A nanobody against a dinitrogenase iron-molybdenum cofactor biosynthesis protein

The target, a bacterial dinitrogenase iron-molybdenum cofactor biosynthesis protein: MRIAFTVFDKDKMIIDESFGRAKLFLVYDSGEKKWEEFENVQNFKAPQGAGLQAAQTIINANVDVVISKNIGPKAFNLLRSQNIKIYTTDEKDIKIVLKLFLEGKLEELKDPNQFGMG

The starting nanobody: QVQLVESGGGVVQAGGSLRLSCAASGSNLRESYVAWYRQAPGNVRRLVAAIPAFGDETNYEDSVRGRFTISRDNAENTVSLQMNSLKPEDTAIYYCNVKTLAGRGRDAYDSWGQGTQVTVSS

Predicted complex (target, then binder):
């Protein structure tokens, strides 16, 4: 299972508050127990907003689960169209959040929780 | 659908040992949170031991730490609870719990076994 996090601070492993405007994503592969890093490359001239471009990066990284504090409706709907599950948390520390997820203690996000930002 | 079959309960004298087993079908236990709970008469169901999904880190209730060992056998798709140095306070119905995590193309499930009685006589 490949689990993606939006990252505010890579060195401290802190989750970003926004999905589409995060600097990068960290992906944990639970089968290999390894971390990978993916840059959130944004084309400001593209017709798709930041949220949709970020979601496409996630899809291309073969991700199964996204964990983010906030996600807008366009990004949410695109990820869910690919059957990618989305979780939310108030906890900021990625290592703690991963532990909570693997213990079944995170709540699955069934609807977007951020308007207009993707 | 996850189906769970528990076994290994019974009556034992204080200081004795029992091994509980939970066989799962319809789910891969390696990819699931697995736990044992117990319920003494007149009390709520409480966590005894757990293993997270995709991991081997074990968690124990303080009163059983060092006496009980939870293990997962991925090849047999079973979870077990080895109970040593049993005390009368360990008398309860023991339940296997399996939580599957939602991911791409799969939904979450929270499944329970039927329960198995453990009775520790003094």
């Amino acid at each position: 299972m490949r689990i993606a996090f939006t990252v505010f601070d890579k060195d401290k492993m802190i989750i970003d508050e926004s999905f589409g405007r995060a600097k990068l994503f960290l992906v944990y592969d639970s089968g290999e127990k390894k971390w990978e890093e993916f840059e959130n490359v944004q084309n400001f001239k593209a017709p798709q907003g930041a949220g949709l471009q970020a979601a496409q990066t996630i899809i291309n990284a073969n991700v199964d689960v996204v964990i983010s504090k906030n996600i807008g409706p366009k990004a949410f709907n695109l990820l869910r169209s690919q059957n990618i599950k989305i979780y939310t948390t108030d906890e900021k520390d990625i290592k703690i959040v991963l532990k909570l997820f693997l213990e079944g203690k995170l709540e699955e996000l069934k609807d977007p929780n951020q308007f207009g930002m993707g | 659908q996850v189906q769970l079959v528990e076994s290994g309960g019974g009556v034992v004298q204080a200081g004795g040992s029992l091994r509980l087993s939970c066989a799962a079908s319809g789910s891969n236990l390696r990819e699931s949170y697995v736990a044992w709970y117990r319920q003494a008469p007149g009390n709520v169901r409480r966590l005894v031991a757990a293993i997270p999904a995709f991991g081997d880190e074990t968690n124990y209730e303080d009163s059983v730490r060092g006496r009980f060992t939870i293990s997962r056998d991925n090849a047999e798709n079973t979870v077990s609870l080895q109970m040593n140095s049993l005390k009368p306070e360990d008398t309860a119905i023991y339940y296997c719990n399996v939580k599957t995590l939602a991911g791409r193309g799969r939904d979450a499930y929270d499944s329970w076994g039927q329960g198995t009685q453990v009775t520790v006589s003094s």

The site spanned a target helix carrying Phe101, Leu102 and Glu103, a strand carrying Lys85 and Tyr87, and loops around Met1, Asp64 and Asn83. The nanobody approached the helix with all three CDRs and laid CDR3 along the strand and loops. Residues are numbered sequentially along each chain, without an antibody numbering scheme.

All structures and binding effects here were computed, not measured. Each round tested a mutation on the parent sequence, meaning the best design up to that point.

Round 1. G103S changed a CDR3 glycine that only grazed the target's Met1, Asp64, Val65, Asn83 and Lys85. It was predicted to make the nanobody a far better binder, and it joined the parent sequence. Ser103 packed against the target's Met1, so a small side chain may have filled spare room while steadying the loop.

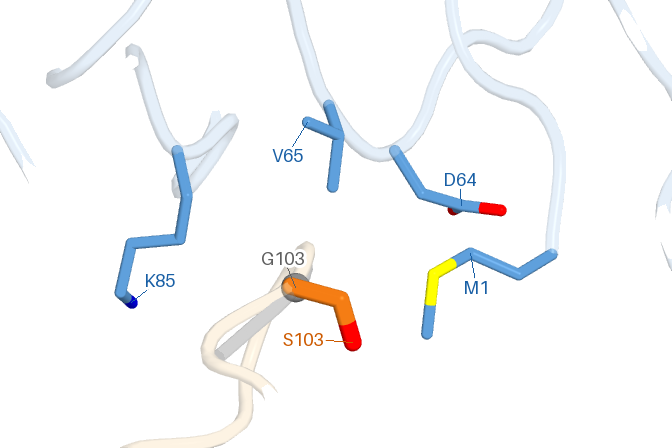
G103S near the target's Met1, Asp64, Val65 and Lys85, with the old side chain gray, the new one orange and target residues blue. Only one of the repeated predictions is pictured each time, with dashes for its possible hydrogen bonds; the discussion ignores those that don't recur across predictions.

Round 2. G105A added a methyl group to a CDR3 glycine whose backbone hydrogen-bonded to that of the target's Asn83. Predicted binding worsened sharply, and the parent sequence stayed. The variant could not be placed reliably on the target. Glycine allows backbone angles that other residues resist, and this loop may have needed them.

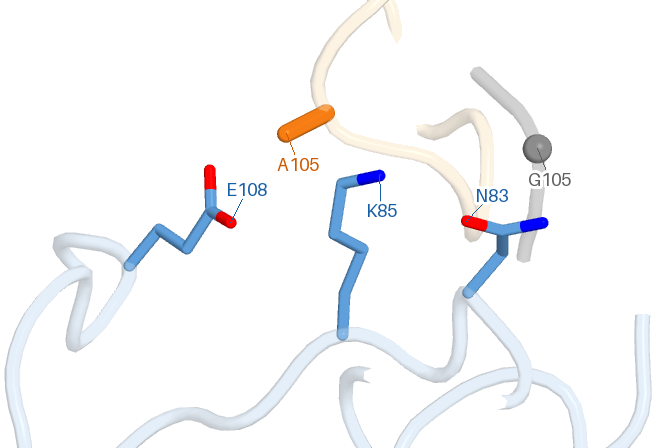
G105A laid onto the earlier design's pose, near the target's Asn83, Lys85 and Glu108.

Round 3. R30S shortened a CDR1 arginine that just brushed the target's Gly31. In the prediction, it left the nanobody about equally potent at binding, and it was not kept. Ser30 made no lasting contact, suggesting that the arginine had contributed little.

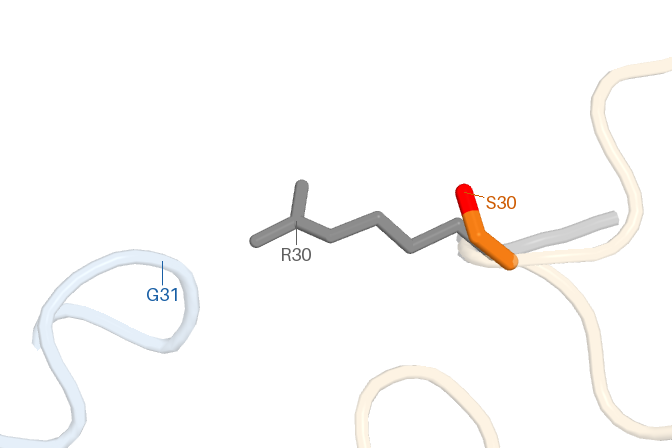
R30S near the target's Gly31.

Round 4. A102G trimmed a CDR3 alanine that packed on the target's Lys85 and hydrogen-bonded through its backbone to Tyr87. With glycine in place, modelled binding fell, so alanine stayed. The bond to Tyr87 survived, but the packing on Lys85 did not. The binder's Leu101 shifted from the target's Leu102 toward Tyr87, Gly104 and Leu106, while its Gly105 lost the bond to Asn83 and its Asp107 lost a salt bridge to Lys85. The methyl group probably helped seat the whole loop.

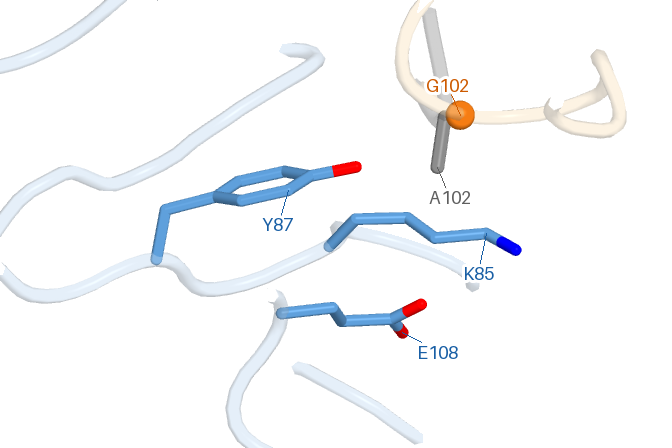
A102G near the target's Lys85, Tyr87 and Glu108.

Round 5. L101A cut back a CDR3 leucine that rested on the target's Phe101 and Leu102. With alanine introduced, the predicted affinity fell, and the mutation was dropped. Ala101 reached only Phe101, and the binder's Asp107 lost its salt bridge. Alanine was likely too short to cover this hydrophobic patch.

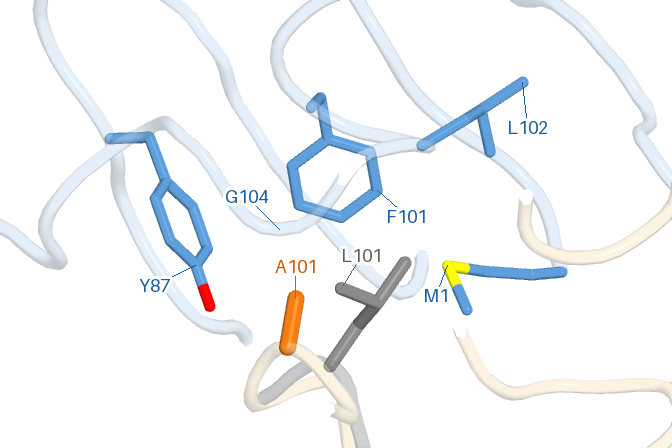
L101A near the target's Met1, Tyr87, Phe101, Leu102 and Gly104.

Round 6. L101W put tryptophan in place of the same leucine, against the target's Phe101 and Leu102. It made the nanobody a far poorer predicted binder, so leucine remained. No dependable bound structure emerged, perhaps because the rigid indole ring was too large for the space.

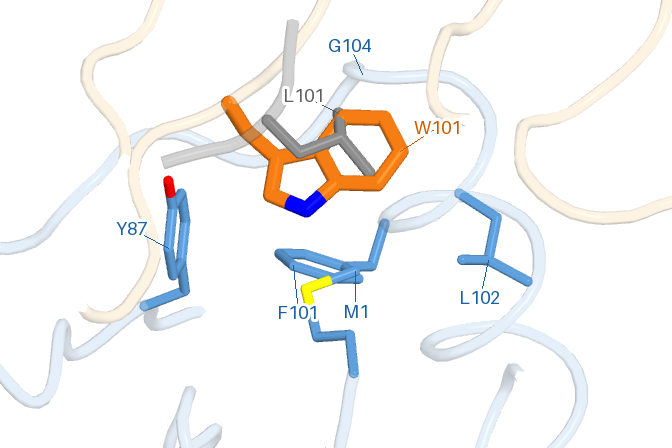
L101W near the target's Met1, Tyr87, Phe101, Leu102 and Gly104.

Round 7. A53M lengthened a CDR2 alanine that packed on the target's Leu102 and shared a backbone hydrogen bond with it. Computed binding worsened greatly, and the mutation was discarded. The variant's placement was uncertain. Where backbones meet this closely, there may be little room for a long side chain.

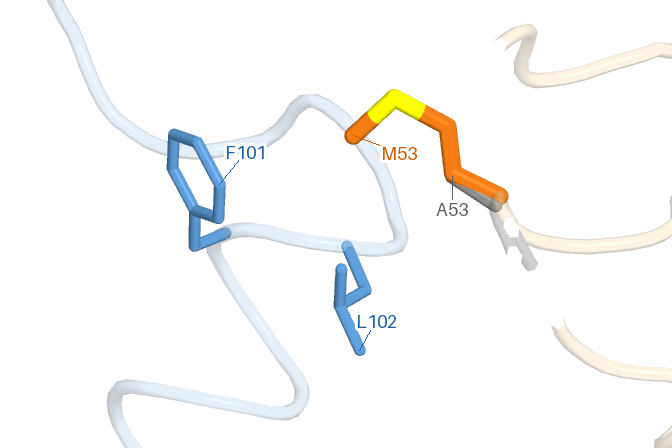
A53M near the target's Phe101 and Leu102.

Round 8. P52I replaced a CDR2 proline that lay against the target's Leu102. It was predicted to render the nanobody more potent at binding, and it entered the parent sequence. Ile52 packed on the target's Lys99, Leu102 and Glu103. The binder's Glu57 also gained a salt bridge to that lysine, though it came near the like-charged Glu103. Broader coverage of the helix and the new charge pair plausibly outweighed the repulsion.

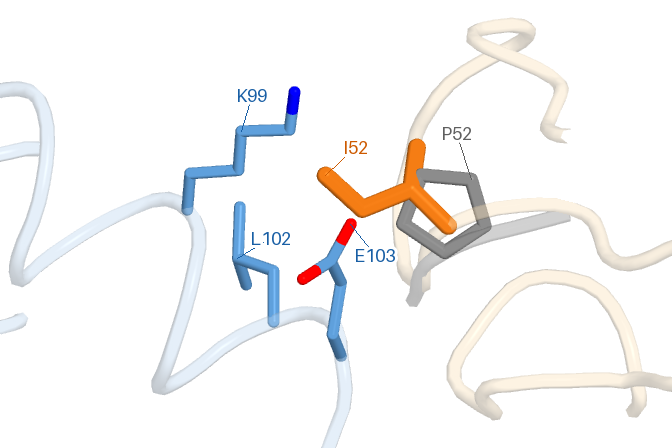
P52I near the target's Lys99, Leu102 and Glu103.

Round 9. A53F placed an aromatic ring where the binder's Ala53 packed on and hydrogen-bonded to the target's Leu102. With it in place, predicted binding fell steeply, and alanine was retained. Phe53 kept those contacts and added the target's Glu103 and Gly104. However, the binder's Ile52 left the target's Lys99, and its Leu101 left Leu102. The ring seemed to gain its contacts by displacing its neighbours.

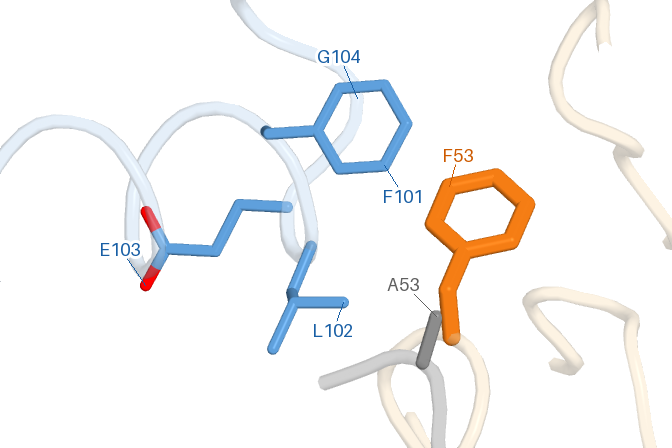
A53F near the target's Phe101, Leu102, Glu103 and Gly104.

Round 10. G105N put asparagine at the CDR3 glycine bonded to the backbone of the target's Asn83. The computed affinity dropped sharply, leaving the parent sequence unchanged. Asn105 made no stable contact. The binder's Arg104 lost its hydrogen bonds to the target's Asn62 and the Asp64 backbone, along with its packing on Ile84. It bonded to the target's Val63 backbone instead, and the binder's Ala102 picked up packing on Tyr87. As with alanine, a side chain here probably distorted the loop.

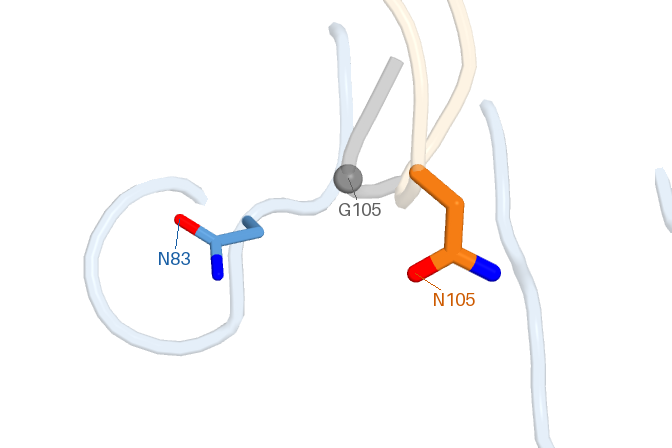
G105N near the target's Asn83.

Round 11. A108G removed the methyl group from a CDR3 alanine that had no persistent contact with the target. It made the nanobody a better predicted binder and was carried forward. Gly108 made no such contact either, so the contacts did not explain the gain. Extra backbone freedom may have helped the loop settle.

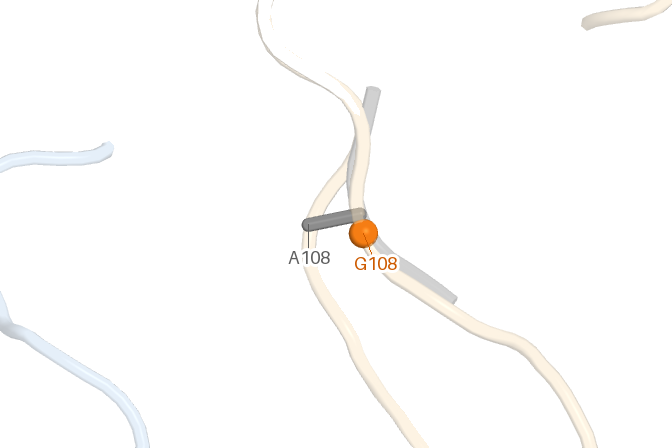
A108G, with no target residue close enough to be drawn.

Round 12. A102L enlarged the CDR3 alanine that packed on the target's Lys85 and bonded to Tyr87. Modelled binding worsened markedly, so alanine stayed. The new leucine kept both contacts and reached the target's Glu108, but the binder's Gly105 and Asp107 lost their links to Asn83 and Lys85. Glycine had broken the same links, suggesting that alanine was the size that kept the loop aligned.

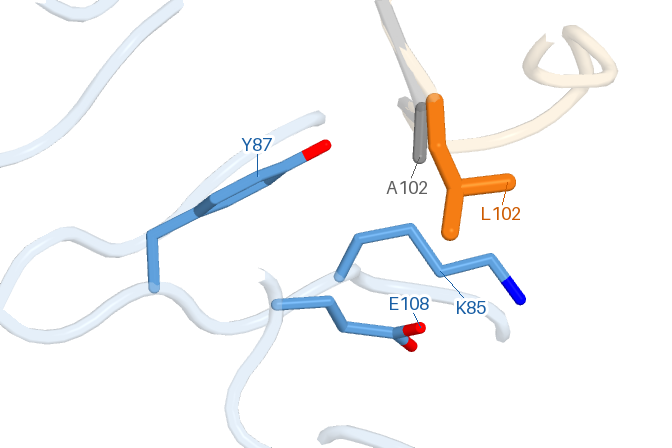
A102L near the target's Lys85, Tyr87 and Glu108.

Round 13. F54K swapped lysine for a CDR2 phenylalanine that packed on the target's Met1 and Ser30. It was predicted to leave the nanobody far less potent at binding, and it was set aside. No convincing complex was found. A flexible, charged side chain was probably a poor substitute for a flat hydrophobic ring against methionine.

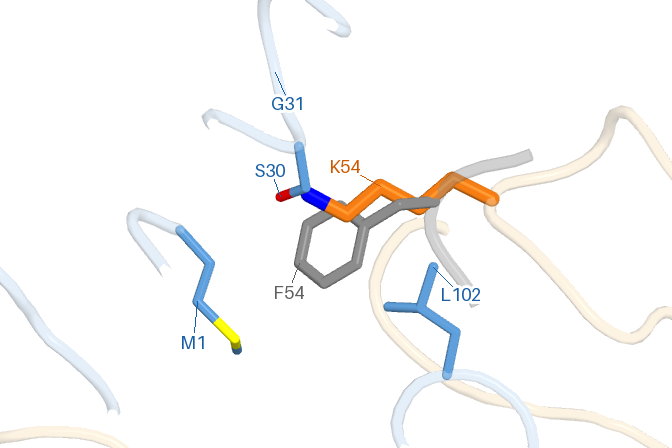
F54K laid onto the earlier design's pose, near the target's Met1, Ser30, Gly31 and Leu102.

Round 14. L101F changed the CDR3 leucine resting on the target's Phe101 and Leu102. With phenylalanine in place, computed binding fell a long way, and leucine was kept. The ring held both contacts and added the target's Gly104, yet the binder's Gly105 and Asp107 again lost their partners. Together with alanine and tryptophan, this pointed to a space suited to a medium aliphatic side chain.

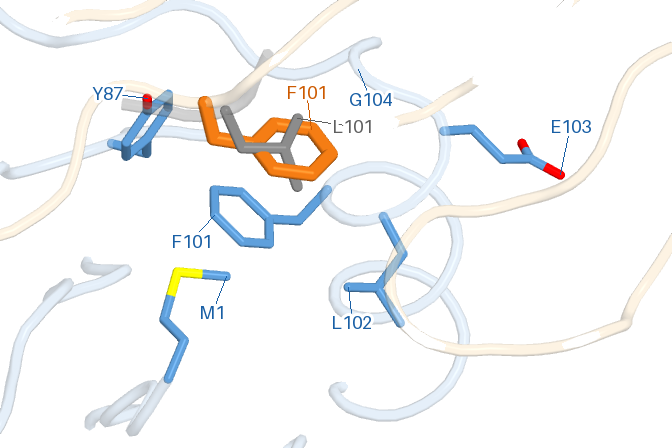
L101F near the target's Met1, Tyr87, Phe101, Leu102, Glu103 and Gly104.

Round 15. A53L introduced leucine at the CDR2 alanine that met the target's Leu102 through both side chain and backbone. The predicted affinity fell heavily, and the parent sequence stood. Leu53 preserved these contacts, but the binder's Leu101 came off the target's Leu102 and its Asp107 lost the salt bridge. As with methionine and phenylalanine, bulk was the likely problem.

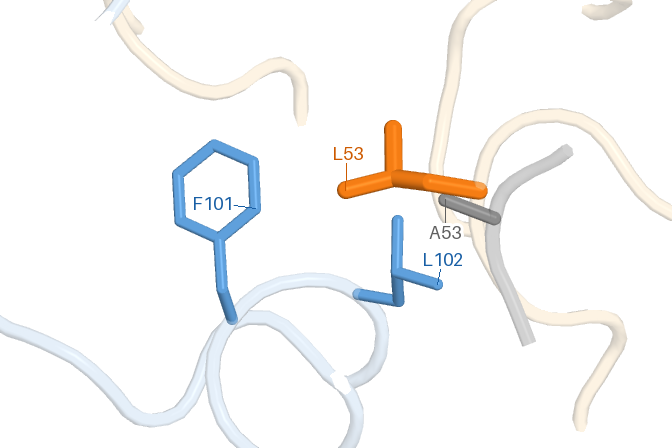
A53L near the target's Phe101 and Leu102.

Round 16. R30K exchanged one positive side chain for another at a CDR1 position that by now had no regular contact with the target. It gave a roughly equivalent predicted binder and was not adopted. Lys30 likewise stayed clear of the target, consistent with a tolerant position at the edge of the interface.

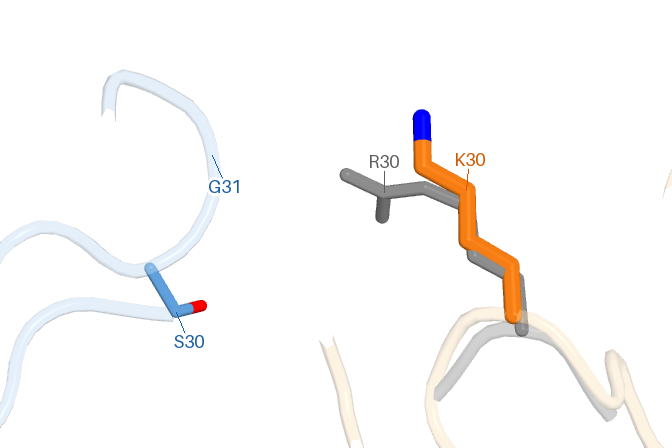
R30K near the target's Ser30 and Gly31.

Round 17. G105N was tried again, now with A108G in the parent sequence, at the glycine bonded to the target's Asn83. Predicted binding again worsened sharply, and glycine stayed. Asn105 did not keep the backbone bond, so the second glycine nearby apparently could not compensate.

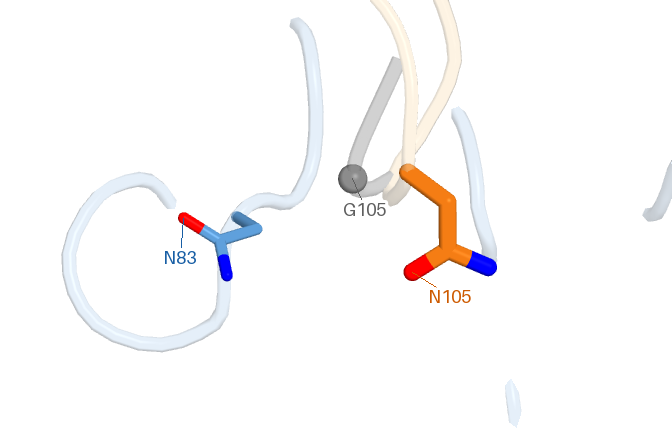
The repeated G105N near the target's Asn83.

Round 18. I52L moved the branch point of the CDR2 isoleucine, which at this stage packed on the target's Leu102 and Glu103. It was predicted to render the nanobody less potent at binding, so isoleucine remained. Leu52 touched both residues and the target's Lys99, and the binder's Asn59 gained a hydrogen bond to Glu103. These contacts did not account for the decline, though isoleucine's branching near the backbone may have supported CDR2 better.

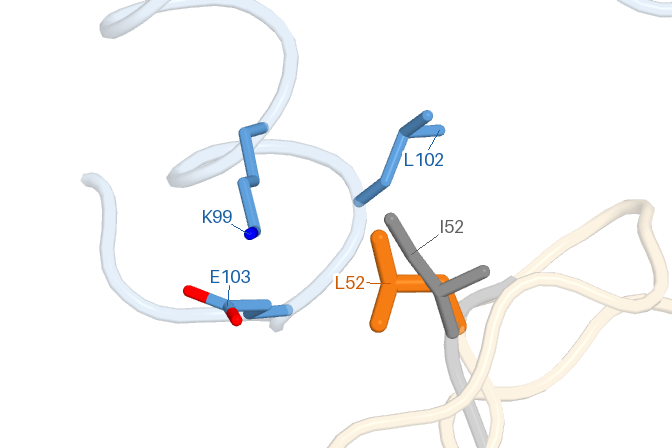
I52L near the target's Lys99, Leu102 and Glu103.

Round 19. K99L removed the charge from the binder's Lys99, a CDR3 residue that packed on the target's Gly104. With leucine in place, predicted binding fell drastically, and the mutation was rejected. The variant had no reliable bound arrangement. Lysine's reach or charge may have suited the spot, which lay near the target's Glu103, though no salt bridge had been seen.

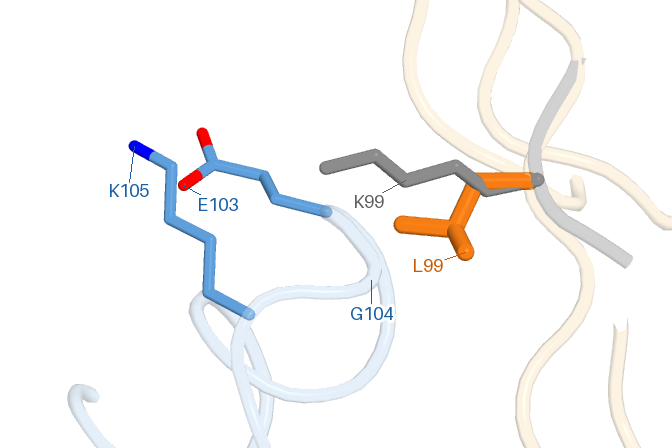
K99L laid onto the earlier design's pose, near the target's Glu103, Gly104 and Lys105.

The best design overall carried G103S, P52I and A108G. It was predicted to bind far better than the starting nanobody, with a confidently modelled interface.

Its sequence: QVQLVESGGGVVQAGGSLRLSCAASGSNLRESYVAWYRQAPGNVRRLVAAIIAFGDETNYEDSVRGRFTISRDNAENTVSLQMNSLKPEDTAIYYCNVKTLASRGRDGYDSWGQGTQVTVSS

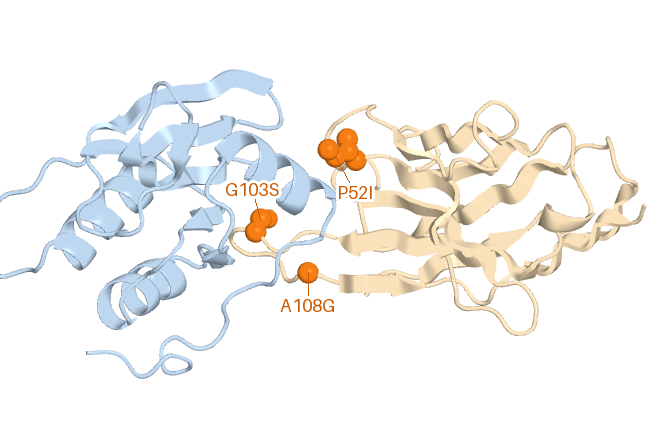
The whole final complex, with the target pale blue, the binder pale orange and the side chains that differ from the start as orange spheres.

Against this target, the predictions favored closely sized hydrophobic residues around the helix. The binder's Ile52 lay on the target's Leu102 and Glu103, its small Ala53 made a backbone bond to Leu102, and its Leu101 covered Phe101 and Leu102. They also favored the binder's aromatic Phe54 and small Ser103 against the target's Met1, and its Lys99 beside the target's Gly104.

Along the strand and loops, they favored a CDR3 with Ala102 against the target's Lys85 and Tyr87, Gly105 bonded to Asn83, and glycine at 108. That shape supported salt bridges from the binder's Arg104 to the target's Asp64 and from its Asp107 to Lys85. Neither of those binder residues was mutated, but the Asp107 bridge vanished in several variants predicted to be weaker.

The changes to avoid in the binder, by these predictions, were bulk at 53 or 102, aromatic rings at 101, trimming at 101 or 102, a side chain at 105, lysine at 54 and leucine at 52 or 99, while position 30 tolerated both substitutions tried. Extra contacts from a larger side chain often came at the cost of ones its neighbours had already made.